The target is a bacterial DUF4102 domain-containing protein.

Target sequence: MRKVINGKTYRTHTAQLIVTLPSPFPKTDNKWHETRLYRNQRGAYFLAGEGGASSRWAKITPSGAIAGEGIEPISKDEALAYAKYAGLSLNRFARAGFEPVEGH

Starting binder: SEAERELEELLRRMSLEEVESILKGYVAMGPRAAEAFLPPDASPAMRRFVEIISRGEVSPLEIVLRRYEEIERKRAQ

All structures and binding effects described here come from computation, not measurement.

## Mutant 1: F37V/L61A

F37V/L61A is predicted to bind about as well as the starting design, which remains the baseline. In binder helix 3, valine gives up the phenylalanine's packing on target F25 and K31. In helix 5, alanine only grazes target A81 and Y82, where leucine packed. New contacts from binder K24 and E62 may compensate.

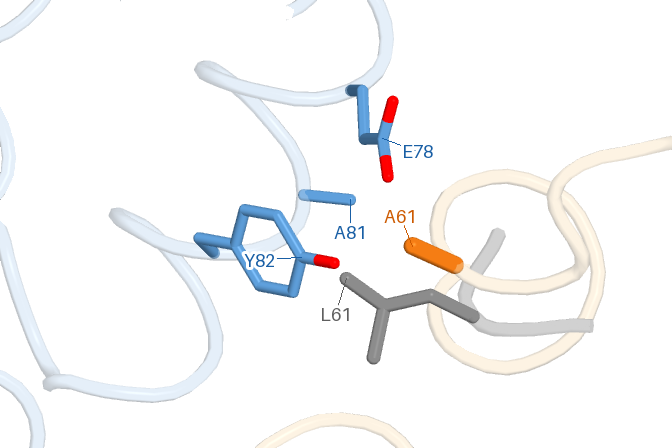
L61A beside target E78, A81 and Y82, with the old side chain gray, the new one orange and target residues blue. Here and below, any dashes link polar atoms that lie close in one sampled model; the text counts only contacts that most of the models share.

## Mutant 2: K24D

When K24D is modeled, the complex is greatly stabilized, and this becomes the baseline. The lysine in helix 2 hardly reached the target. Aspartate packs on target P24 and F25, hydrogen-bonds to Y85 and forms a salt bridge with R92, which binder E20 now also engages. Replacing a positive charge with a negative one beside that arginine probably explains much of the gain.

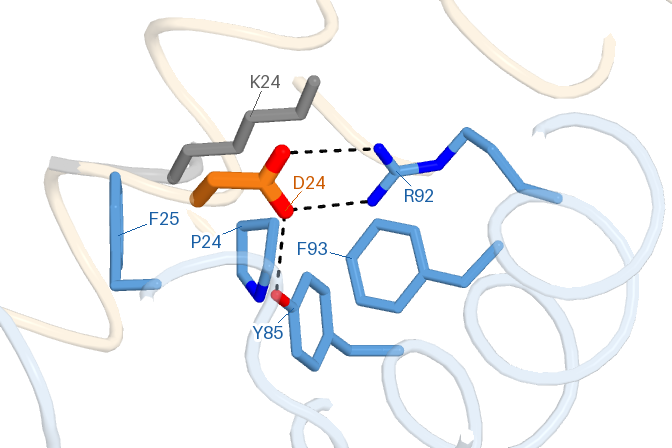
K24D with target P24, F25, Y85, R92 and F93.

## Mutant 3: L23A

The modeled L23A variant is seemingly a weaker binder than the baseline. This helix 2 position still packs on target Y85, but a methyl group presumably covers the ring less well than leucine does.

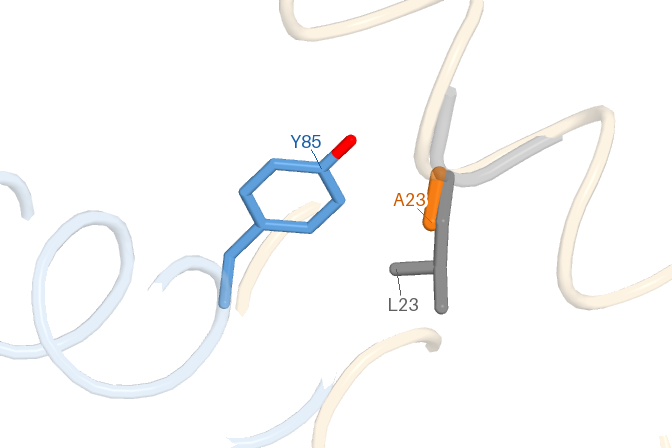
L23A with target Y85.

## Mutant 4: V27T/L61F

V27T/L61F behaves as a badly compromised binder in the prediction, with no reliable placement on the target. In the baseline, V27 of helix 2 packs on target Y85 and makes a backbone hydrogen bond to R56, while L61 rests on A81 and Y82. Added polarity at 27 or bulk at 61 could be responsible.

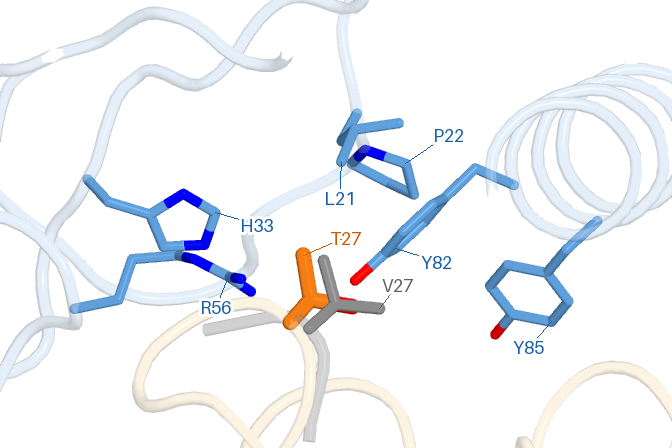
V27T with target L21, H33, R56, Y82 and Y85.

## Mutant 5: V27Y/Y68E

Modeling V27Y/Y68E strongly destabilizes the complex, leaving its arrangement uncertain. Tyrosine may be too large for the valine's place against target Y85, while glutamate removes a helix 5 ring that packed on target L88 and R92. The two effects cannot be separated.

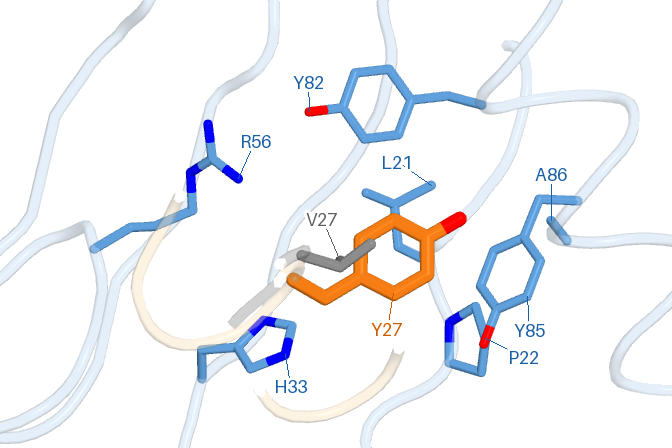
V27Y with target L21, H33, R56, Y82 and Y85.

## Mutant 6: A28F

A28F appears to be a much weaker binder in the model. This helix 2 residue keeps its backbone hydrogen bond to target R56 and extends its packing from F25 to P24 and H33. However, binder D24 loses its packing on target P24 and F25, suggesting that the ring crowds out a valuable neighbor.

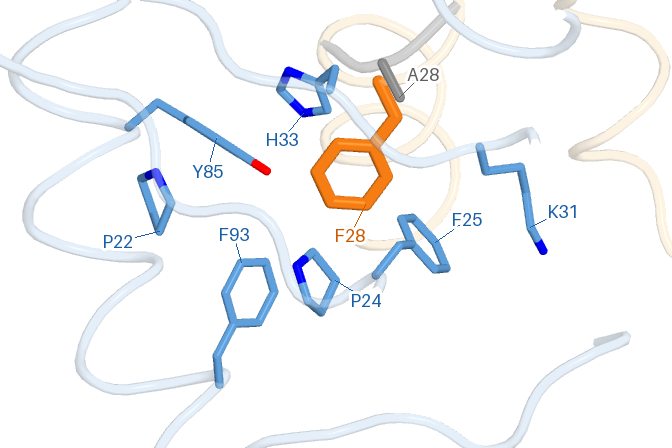
A28F with target P24, F25, K31 and H33.

## Mutant 7: L61Y/E69Q

L61Y/E69Q is predicted to be a severely compromised binder. Tyrosine reaches target Y85 as well as A81 and Y82, but binder L65 loses its hold on Y85. Further along helix 5, glutamine keeps target L88 but forfeits the glutamate's packing and salt bridge with K84. Either crowding or the lost charge could matter.

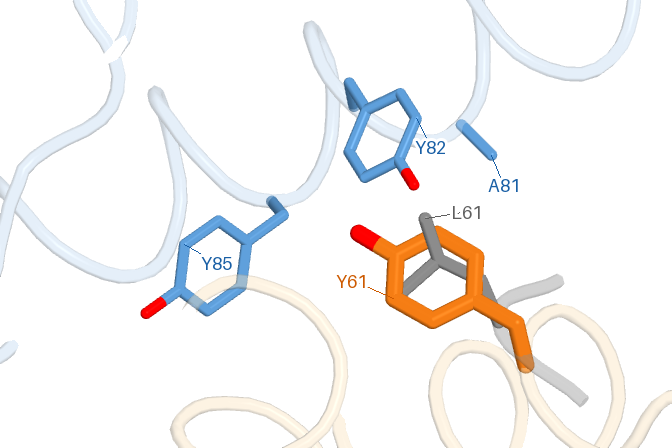
L61Y with target A81, Y82 and Y85.

## Mutant 8: D24N

With D24N modeled, the complex is greatly destabilized. Asparagine retains target P24 and the hydrogen bond to Y85, but loses F25 and the R92 salt bridge. The two side chains are nearly the same size, so the charge looks important.

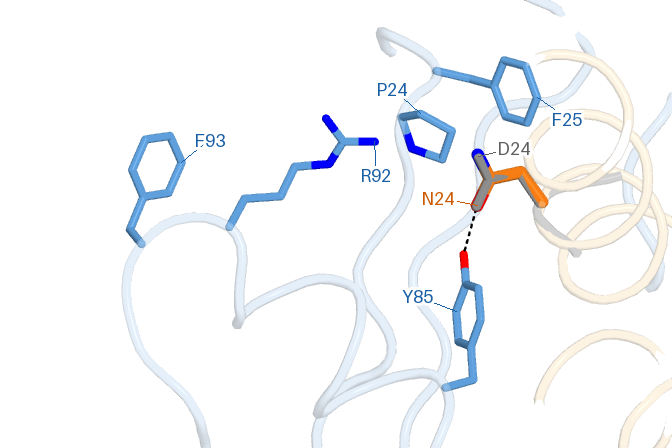
D24N with target P24, F25, Y85, R92 and F93.

## Mutant 9: V27Q

The V27Q variant is seemingly a far weaker binder, and the model finds no dependable complex. Here the swap stands alone, suggesting that the site against target Y85 prefers compact, nonpolar valine to a longer, polar chain.

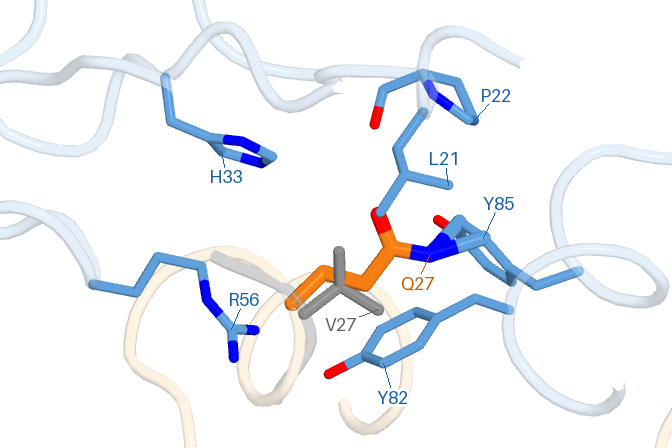
V27Q with target L21, H33, R56, Y82 and Y85.

## Mutant 10: L61V

L61V behaves as a compromised binder in the calculation. Valine still packs on target A81 and Y82, but binder L65 loses target Y85 and binder D24 loses target F25. Size alone is an unlikely explanation, since alanine was tolerated alongside F37V in the starting design.

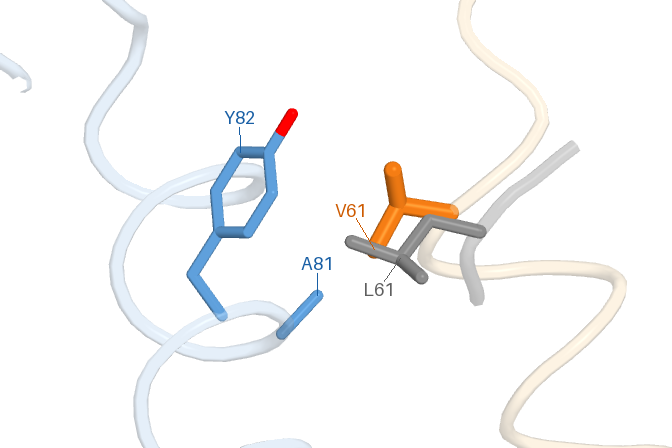
L61V with target A81 and Y82.

## Mutant 11: G30N

When G30N is modeled, the complex is destabilized. The glycine, in the loop after helix 2, only brushes target R56, and asparagine does little more with S55 and R56. Binder D24 loses target F25, perhaps because the loop depends on glycine's backbone freedom.

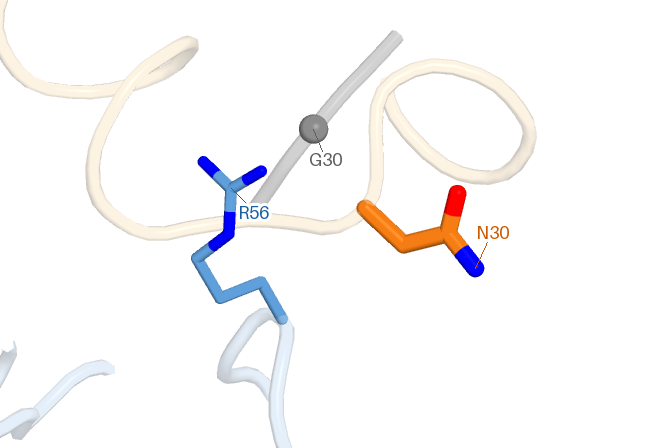
G30N with target R56.

## Mutant 12: E62M

The modeled E62M variant is seemingly a stronger binder and becomes the baseline. The helix 5 glutamate scarcely met target A81, whereas methionine packs on both A81 and K84. A flexible, nonpolar chain plausibly suits the alanine methyl and the lysine's hydrocarbon stem.

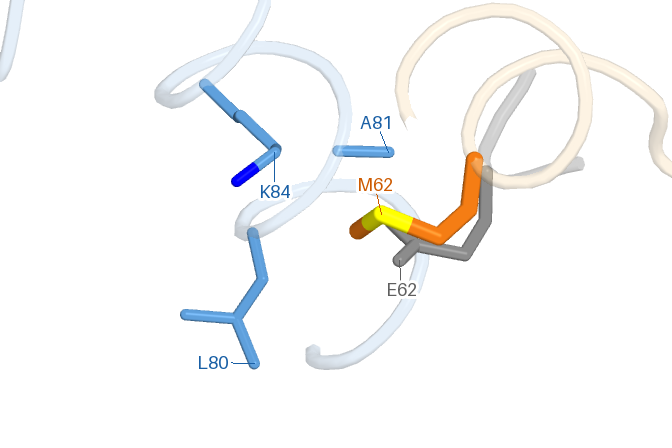
E62M with target L80, A81 and K84.

## Mutant 13: I22V

I22V is predicted to be a poorer binder than the new baseline. Neither side chain at this helix 2 position makes a lasting target contact. Binder E20 loses its packing on target R92, but the contacts offer no direct explanation.

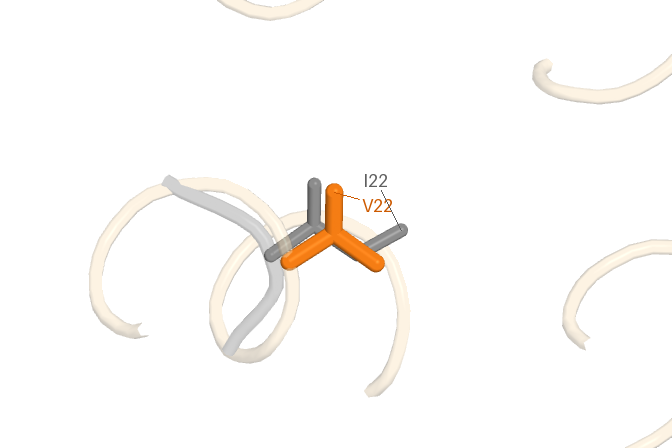
I22V, with no target residue near enough to draw.

## Mutant 14: D24E

Modeling D24E destabilizes the complex. Glutamate keeps the hydrogen bond to target Y85 and the R92 salt bridge, but packs on Y85 instead of P24 and F25, and binder E20 lets go of R92. The site apparently needs aspartate's short reach as well as its charge.

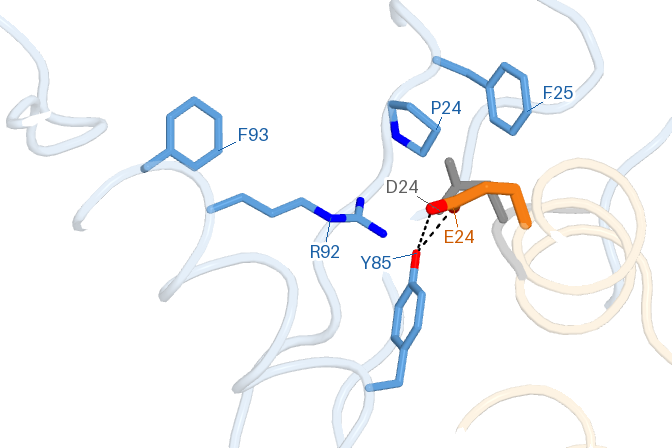
D24E with target P24, F25, Y85, R92 and F93.

## Mutant 15: M29Q

M29Q appears to be a much weaker binder in the model. At the end of helix 2, glutamine preserves packing on target K31 and adds a hydrogen bond to the S54 backbone. Binder M62 and E69 lose packing on target K84 and L88, respectively, though the local contacts do not show why.

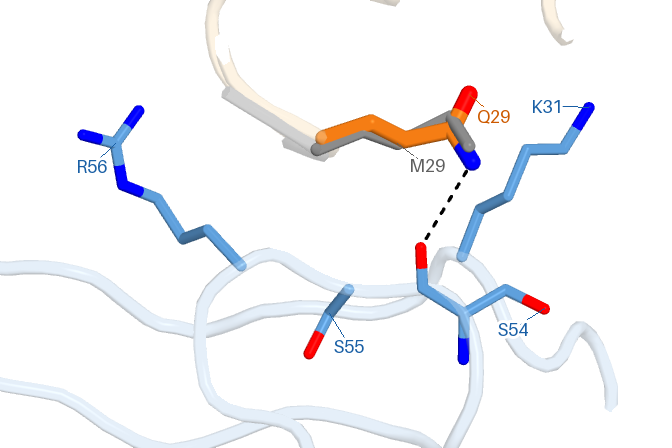
M29Q with target K31, S54, S55 and R56.

## Mutant 16: G25H/A33G

G25H/A33G behaves as an improved binder in the prediction and becomes the baseline. Where the helix 2 glycine made no stable contact, histidine packs on target F25 and K31 and hydrogen-bonds to K31. Position 33, in helix 3, stays clear of the target. Histidine is the likelier contributor, but neither swap is tested alone.

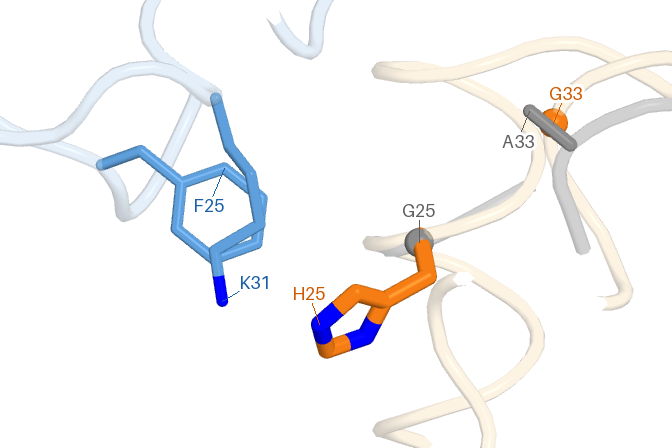
G25H/A33G with target F25 and K31.

## Mutant 17: G30D/Y68H

With G30D/Y68H modeled, the complex is greatly destabilized relative to this baseline. Aspartate merely skims target R56, as glycine did, and binder Y26 loses its backbone hydrogen bond to that arginine. Histidine keeps target L88 but lacks tyrosine's packing on R92 and hydrogen bond to R95. Both swaps may contribute.

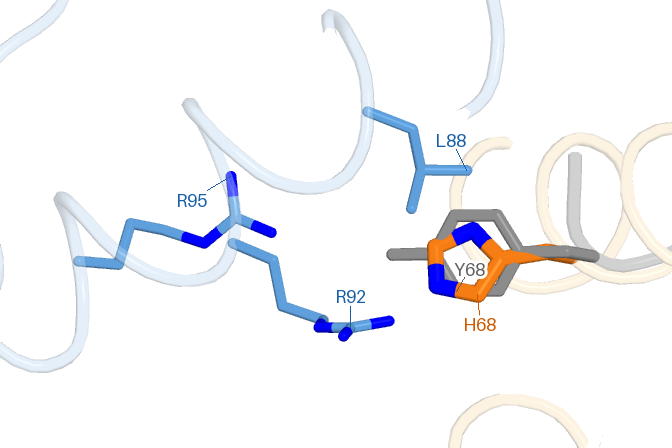
Y68H with target L88, R92 and R95.

## Mutant 18: D24E/E69D

The modeled D24E/E69D variant is seemingly a far weaker binder, and it shifts on the target. Binder E24 packs on target P24 and L90, abandoning F25, F93 and the bonds to Y85 and R92. Binder D69 keeps the salt bridge to target K84 but no longer packs on K84 or L88. Both charges are conserved, so the trouble probably lies in side-chain length.

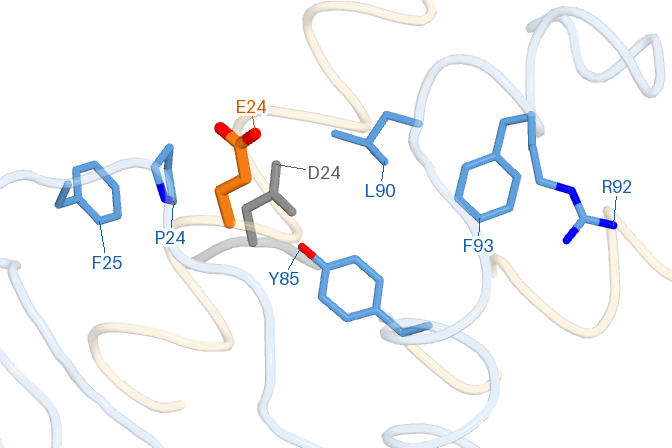
D24E with target P24, F25, Y85, L90, R92 and F93.

## Mutant 19: D24Q

D24Q is predicted to be a severely compromised binder, also with a shifted position. Of the aspartate's contacts, only target P24 survives, and binder E20 loses R92 as well. Glutamine is both longer and uncharged, apparently combining the drawbacks of glutamate and asparagine.

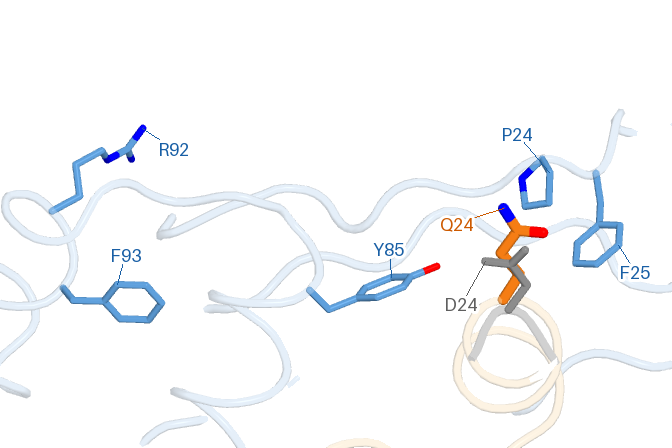
D24Q with target P24, F25, Y85, R92 and F93.

## What the predictions favor

The best design carries K24D/G25H/A33G/E62M and is predicted to bind far better than the start, with a confidently modeled interface.

Final binder: SEAERELEELLRRMSLEEVESILDHYVAMGPRGAEAFLPPDASPAMRRFVEIISRGEVSPLMIVLRRYEEIERKRAQ

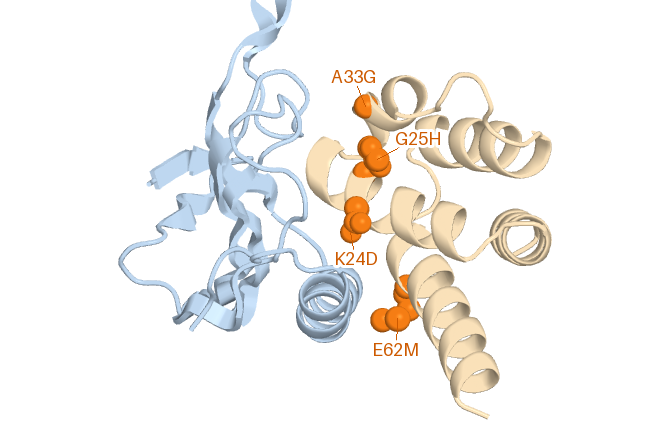
The whole final complex, with the target pale blue, the binder pale orange and side chains that differ from the start as orange spheres.

On binder helix 2, the predictions most clearly favor aspartate at 24, a short acid that reaches target Y85 and R92 while packing on P24, F25 and F93. Binder E20 shares that arginine. Around target Y85, they favor leucine at 23 and compact valine at 27. Small alanine at 28, methionine at 29 and probably histidine at 25 suit target F25 and K31, while the binder backbone at 26 to 28 hydrogen-bonds to target R56.

On helix 5, the favored design lays nonpolar L61, M62 and L65 over target A81, Y82, K84 and Y85. Binder Y68 covers target L88 and R92, and binder E69 and E72 pair with target K84 and R95. Support for Y68 and E69 comes only from paired swaps, and E72 is untested.

The predictions argue against a positive, neutral or longer side chain at 24, a long polar one at 27, a ring at 28, glutamine at 29, replacing G30 or trimming I22 or L23. Valine at 61 also fares worse, and aromatics there are suspect. An added contact seems to help only when the neighboring ones survive it.